# Side-chain preferences of an antibody Fv against a YCII-related domain

The surface that the binder covers on its target, a YCII-related domain-containing protein from Actinomycetes, is mostly helical, bordered by loops and a little strand. Small alanine and threonine side chains lie there among charged ones. All structures and binding outcomes described here are computed rather than measured.

Target sequence: MPFFAVHYTYSEATVPGRDTHRPRHRAWLADQLTAGALVTSGPYTDGSGALLLFRAESAEELRALLADDPFAREQLIDAVRIDEWLPVLGAFTD

Starting Fv: VH: QVQLVQSGAEVKKPGASVKVSCKAFGYTSTFYVSHWVRQAPGQGLEWVGWITSVDGRTRYAQKFQGRVTMTRDTSISTAYMELSRLRSDDTAVYYCARTYHYGGEKHMSWGQGTMVTVSS VL: DIQMTQSPSSVSASVGDRVTIACQASQYIDKILNWYQQRPGKAPQLLIYAASVLKSGVPSRFSGSGSGTDFTLTINSLQPEDFATYYCQQFFSLAVTFGGGTKLEIK

Binder residues carry the label HC (heavy chain) or LC (light chain), and unlabelled residues belong to the target. Numbering runs sequentially along each chain rather than by an antibody scheme. Each trial modifies the reference, the best design up to that point.

Trial 1. With HC histidine 101 to tyrosine and LC aspartate 30 to tryptophan, the variant is predicted to be a far better binder than the start. HC Tyr101 keeps histidine's hydrogen bond to Asp31 and, being longer, also reaches Asp68 and bonds to the Trp28 backbone. LC Trp30 trades a salt bridge with Arg26 for packing against Arg22, Pro23 and Arg26. Both swaps enter the reference, their contributions unseparated.

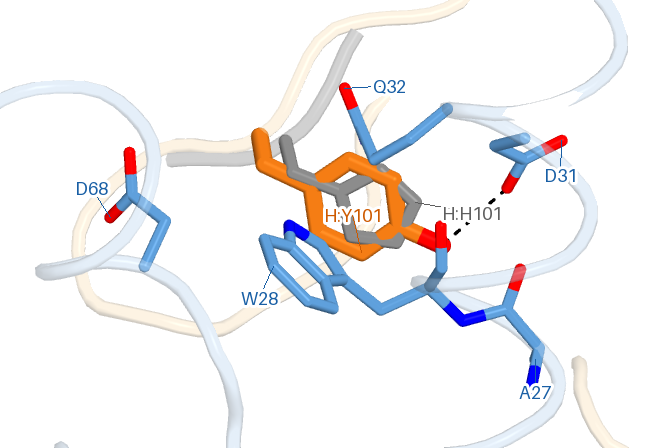
HC histidine 101 (gray) to tyrosine (orange), with target Trp28, Asp31 and Asp68 in blue. These views use one predicted model apiece and draw its polar contacts as dashes; some don't hold up in repeat predictions, and the text doesn't count them.

Trial 2. For HC phenylalanine 31 to isoleucine, HC tyrosine 102 to arginine and LC leucine 94 to tyrosine, the predicted change in binding is a large decrease. No reliable complex emerges. In the reference, HC Phe31 lies against Met1, Ala35 to Ala37, Arg55 and Ala56, so losing its broad ring is one plausible cause.

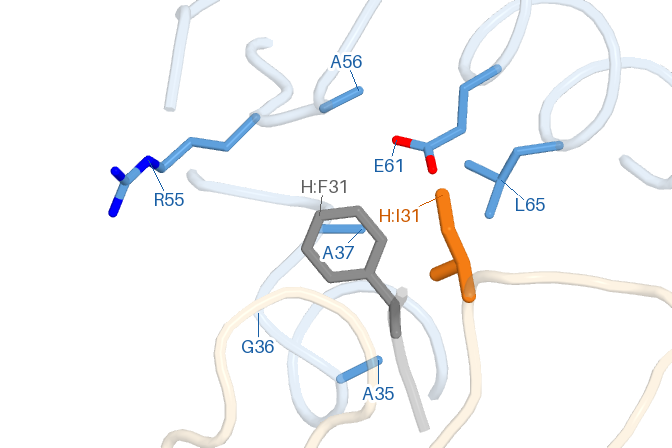
HC phenylalanine 31 to isoleucine, near target Ala35, Ala37 and Arg55.

Trial 3. On HC valine 33 to tyrosine with HC tyrosine 101 to phenylalanine, the computed verdict is strongly detrimental. The binder's placement becomes uncertain. Phenylalanine lacks the hydroxyl that bonds to Trp28 and Asp31, while tyrosine may be too large where HC Val33 meets Thr34 and Ala35.

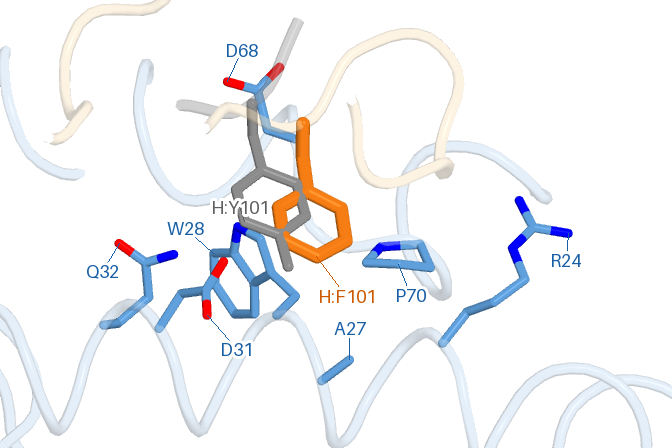
HC tyrosine 101 to phenylalanine, near target Trp28, Asp31 and Asp68.

Trial 4. With LC isoleucine 32 to glycine and LC alanine 50 to serine in place, modelled engagement is far worse than for the reference. LC Ser50 still rests on Pro23, but LC Gly32 gives up the contact with Arg26, and LC Phe91 leaves Ala27 and Ala30. The isoleucine may therefore support neighbouring packing too.

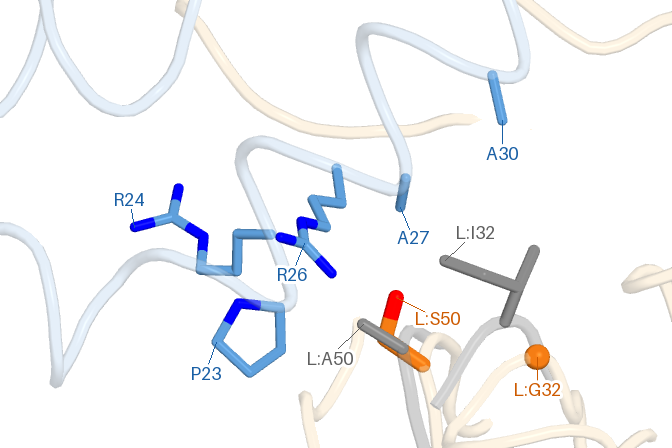
LC isoleucine 32 to glycine and alanine 50 to serine, near target Pro23 and Arg26.

Trial 5. The variant combining HC aspartate 55 to asparagine, HC arginine 57 to glutamine and HC glycine 103 to lysine is predicted to perform far worse. HC Lys103 keeps a backbone hydrogen bond to Asp68 but loses one to Arg73, perhaps through charge repulsion. HC 57 loses its glancing contacts around Thr34, and HC 55 has no stable partner in either form.

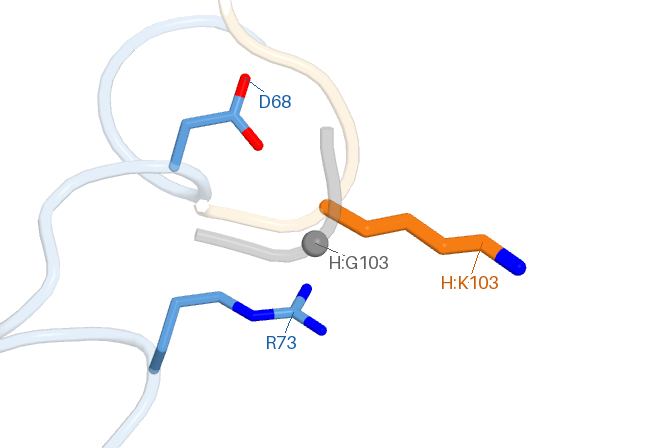
HC glycine 103 to lysine, near target Asp68 and Arg73.

Trial 6. Swapping HC threonine 99 to valine and LC leucine 94 to asparagine is expected to weaken binding. HC 99 only grazes Asp31 either way, whereas polar LC Asn94 surrenders most of leucine's packing against Thr34. LC Trp30 also loses Arg22 and Pro23.

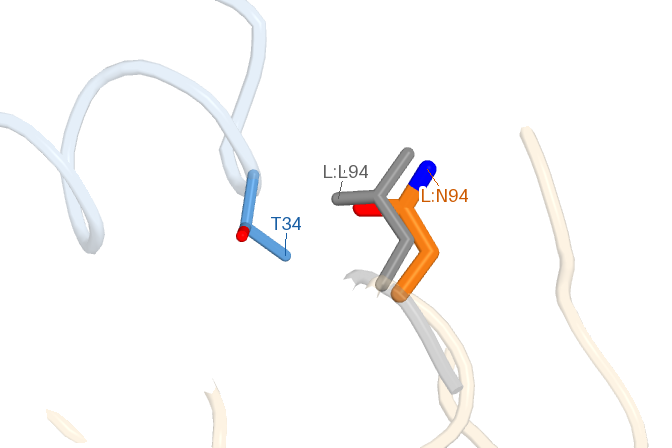
LC leucine 94 to asparagine, beside target Thr34.

Trial 7. With HC threonine 52 to isoleucine and HC valine 54 to glycine, the variant is modelled as a far worse binder. It has no dependable pose to interpret. Glycine removes the side chain that meets Met1, and isoleucine may fit poorly where threonine skims Thr34 and Ala35.

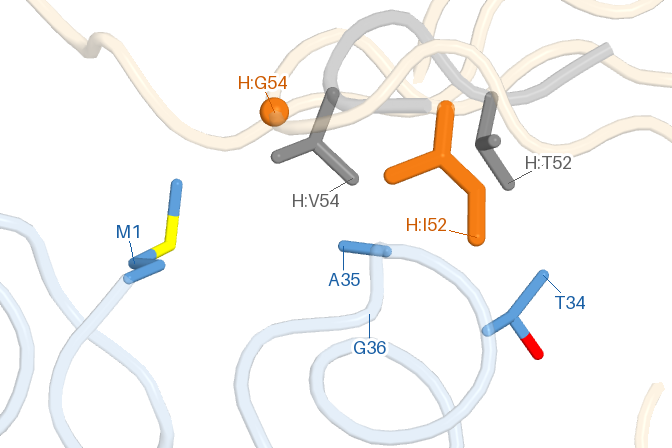
HC threonine 52 to isoleucine and valine 54 to glycine, near target Met1, Thr34 and Ala35.

Trial 8. For HC arginine 57 to lysine and HC tyrosine 101 to arginine, predicted binding falls sharply. The complex cannot be modelled with confidence. Although arginine could in principle pair with Asp31 or Asp68, its flexible chain may be a poor substitute for a ring against Trp28.

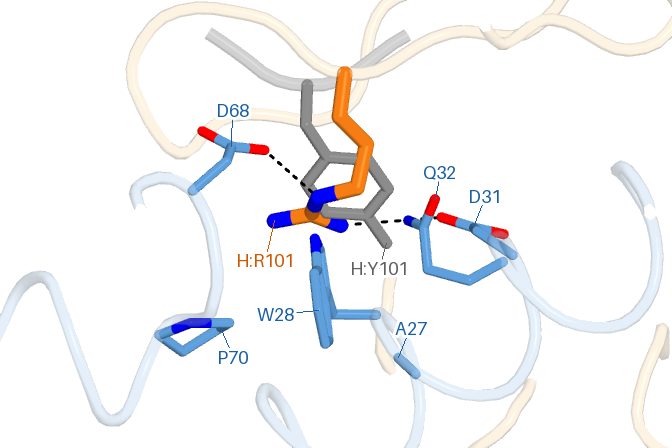
HC tyrosine 101 to arginine, near target Trp28, Asp31 and Asp68.

Trial 9. HC tyrosine 101 to histidine with HC glycine 103 to tyrosine is computed to be detrimental. Histidine retains the Asp31 hydrogen bond but loses the Trp28 backbone bond and the Asp68 packing. HC Tyr103 leans against Arg73 instead of bonding to it, and HC Gly104 loses its bond to Asp68.

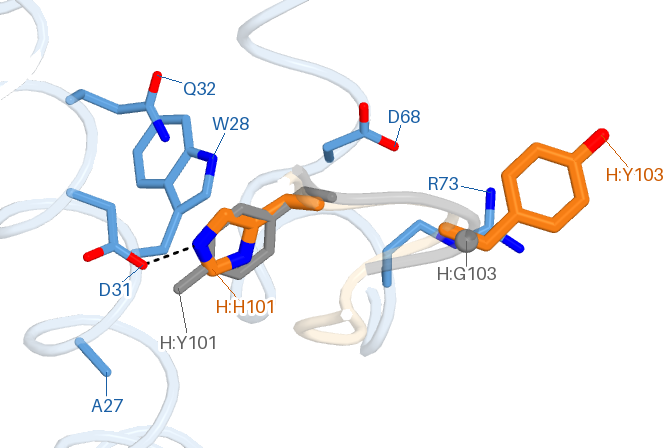
HC tyrosine 101 to histidine and glycine 103 to tyrosine, near target Trp28, Asp68 and Arg73.

Trial 10. With HC threonine 52 to tyrosine, HC tyrosine 101 to valine and HC tyrosine 102 to glycine in place, predicted engagement is far worse. No trustworthy pose results. Removing both rings from the third HC loop probably strips its hold on Trp28 and Asp31, though added bulk near Ala35 could also matter.

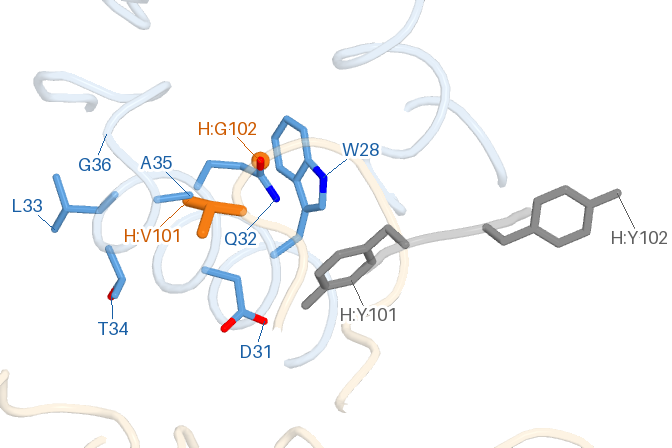
HC tyrosine 101 to valine and tyrosine 102 to glycine, overlaid on the reference pose with target Trp28, Asp31 and Thr34.

Trial 11. The variant carrying HC phenylalanine 31 to isoleucine, HC arginine 57 to asparagine and HC glycine 104 to aspartate performs far worse in the prediction. Its position on the target is unresolved. The ring over Gly36 and Ala37 is again missing, and aspartate may be repelled where glycine's backbone bonds to acidic Asp68.

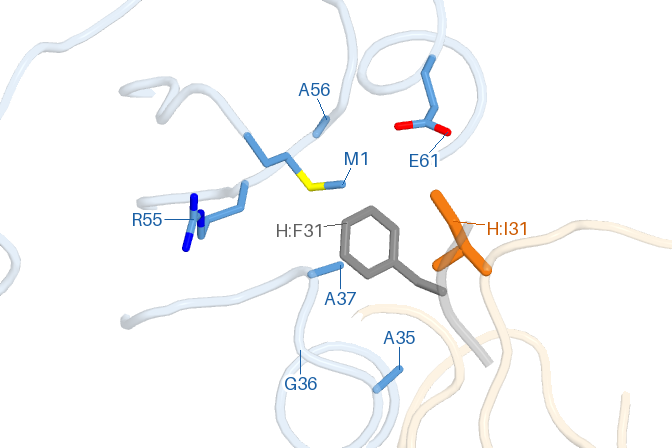
HC phenylalanine 31 to isoleucine, overlaid on the reference pose with target Met1, Ala37 and Arg55.

Trial 12. HC phenylalanine 31 to glycine and LC isoleucine 32 to valine are expected to leave the binder far less potent. No convincing complex is found. Both swaps remove nonpolar surface, a whole ring near Ala37 and a single carbon near Arg26, which suggests lost packing.

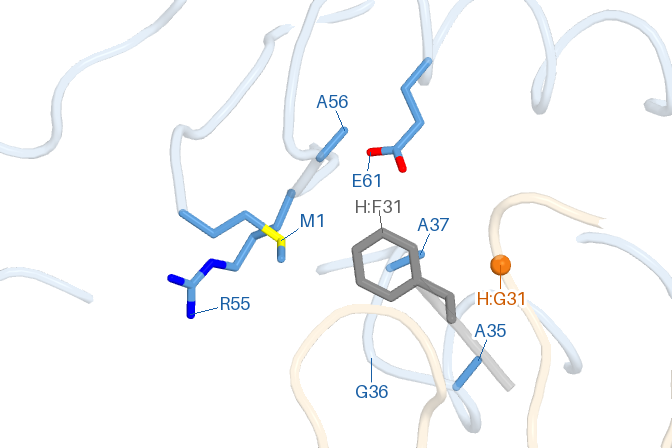
HC phenylalanine 31 to glycine, near target Met1, Ala37 and Arg55.

Trial 13. With HC serine 34 to threonine, LC tryptophan 30 to aspartate and LC lysine 31 to threonine, the variant is a better predicted binder and becomes the reference. LC Asp30 restores the Arg26 salt bridge, LC Thr31 keeps the Pro23 contact, and LC Ile32 gains Ala30. A more negative loop plausibly suits this arginine-rich stretch. HC 34 still makes no lasting contact, and HC Tyr101 loses its Trp28 backbone bond.

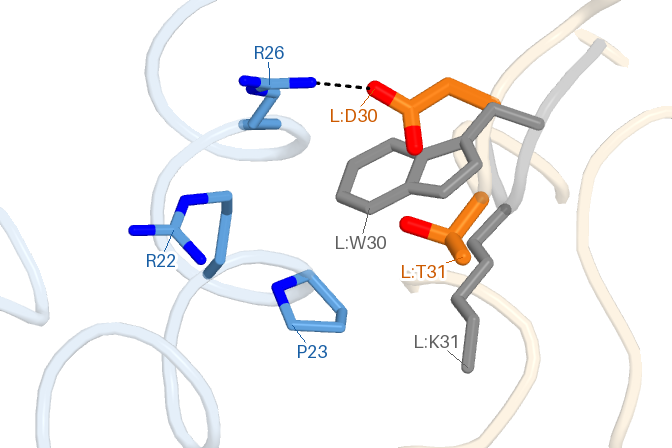
LC tryptophan 30 to aspartate and lysine 31 to threonine, near target Arg22, Pro23 and Arg26.

Trial 14. For HC tyrosine 101 to histidine and LC alanine 50 to isoleucine, computed binding decreases. LC Ile50 adds Arg24 to its Pro23 contact, but the shorter histidine again misses Asp68. Elsewhere some contacts form and others break, among the latter a salt bridge from HC Asp55 to target Arg55.

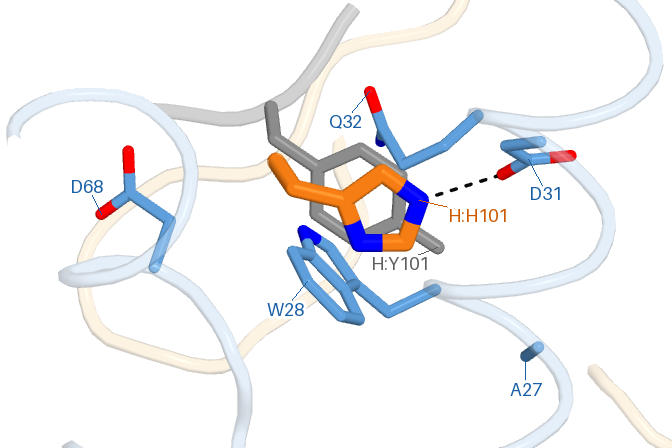
HC tyrosine 101 to histidine, near target Trp28, Asp31 and Asp68.

Trial 15. On HC aspartate 55 to glutamate with LC isoleucine 32 to leucine, the predicted verdict is beneficial, and both swaps are carried forward. Glutamate keeps the salt bridge with target Arg55, perhaps at an easier reach. Leucine, branching further from the backbone, adds Ala27 to the contacts with Arg26 and Ala30. HC Tyr101 also regains its Trp28 backbone bond.

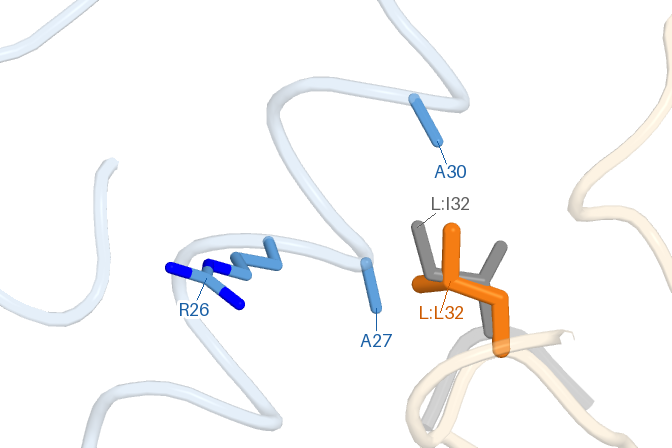
LC isoleucine 32 to leucine, near target Arg26, Ala27 and Ala30.

Trial 16. With HC glycine 103 to alanine, LC aspartate 30 to proline and LC phenylalanine 91 to tyrosine in place, modelled engagement is worse. Proline forfeits the Arg26 salt bridge, and LC Tyr91 only brushes Ala27 and Ala30, which may suit the less polar phenylalanine better. The backbone bond of HC 103 moves from Arg73 to Asp68.

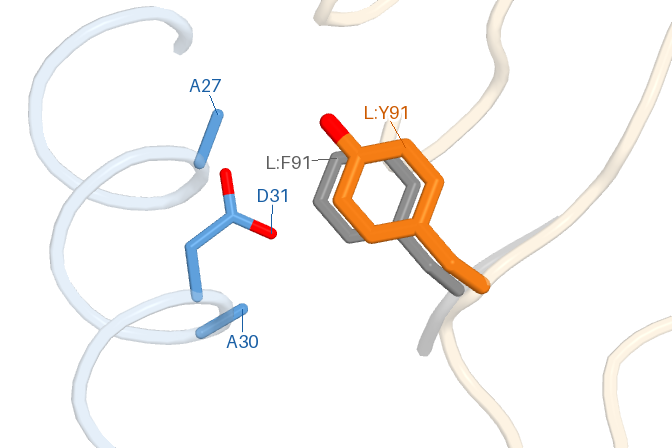
LC phenylalanine 91 to tyrosine, near target Ala27, Ala30 and Asp31.

Trial 17. The variant with HC glycine 104 to glutamine and LC leucine 32 to phenylalanine is predicted to perform worse than the reference. HC Gln104 adds hydrogen bonds to Ala67 and Arg73, but HC Gly103 loses its Arg73 bond and HC Tyr101 its Trp28 bond. LC Phe32 loses Ala27 and LC Phe91 loses Ala30, suggesting that the larger residues disturb their neighbours.

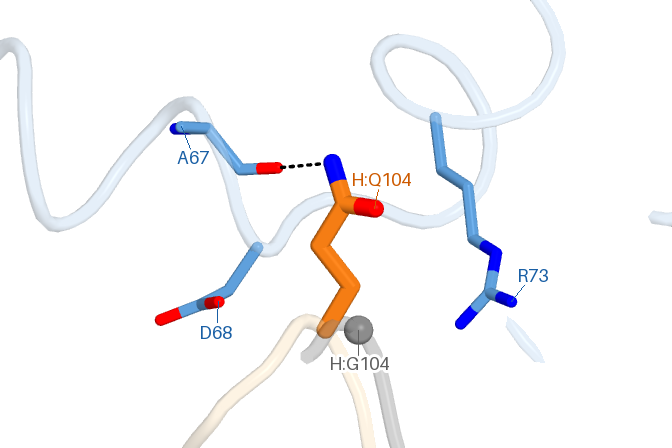
HC glycine 104 to glutamine, near target Ala67, Asp68 and Arg73.

The best design overall is that of trial 15, predicted to bind far better than the start through a confidently modelled interface. It differs from the start by HC Thr34, HC Glu55, HC Tyr101, LC Thr31 and LC Leu32.

Final Fv: VH: QVQLVQSGAEVKKPGASVKVSCKAFGYTSTFYVTHWVRQAPGQGLEWVGWITSVEGRTRYAQKFQGRVTMTRDTSISTAYMELSRLRSDDTAVYYCARTYYYGGEKHMSWGQGTMVTVSS VL: DIQMTQSPSSVSASVGDRVTIACQASQYIDTLLNWYQQRPGKAPQLLIYAASVLKSGVPSRFSGSGSGTDFTLTINSLQPEDFATYYCQQFFSLAVTFGGGTKLEIK

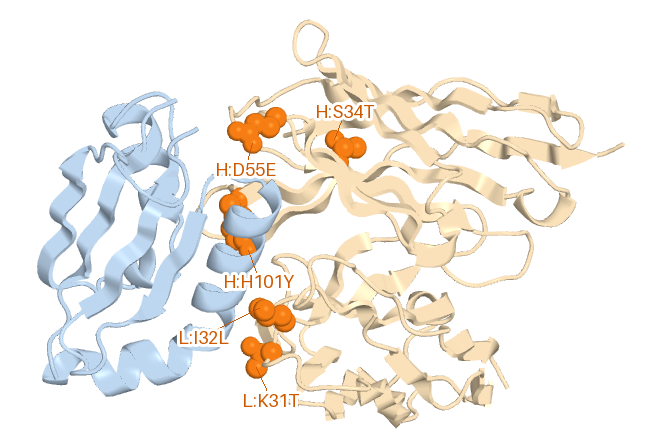
The final complex, with the target pale blue, the binder pale orange and side chains that differ from the start as orange spheres.

Because every trial combines swaps, preferences at single positions remain inferences. The predictions favor two aromatic anchors: HC Tyr101, whose ring and hydroxyl engage Trp28, Asp31 and Asp68, and HC Phe31, which covers the patch around Gly36 and Ala37. Along the helix they favor nonpolar packing, with LC Leu32 and LC Phe91 on Ala27 and Ala30, LC Leu94 on Thr34, and small, uncharged LC Thr31 and LC Ala50 on Pro23. Acidic side chains at LC 30 and HC 55 complement target Arg26 and Arg55.

The predictions disfavor variants that replace either anchor, shrink LC 32 or make it aromatic, or add side chains to HC Gly103 and HC Gly104, whose backbones bond to Arg73 and Asp68. Added bulk is best avoided where it gains new contacts at the expense of existing ones.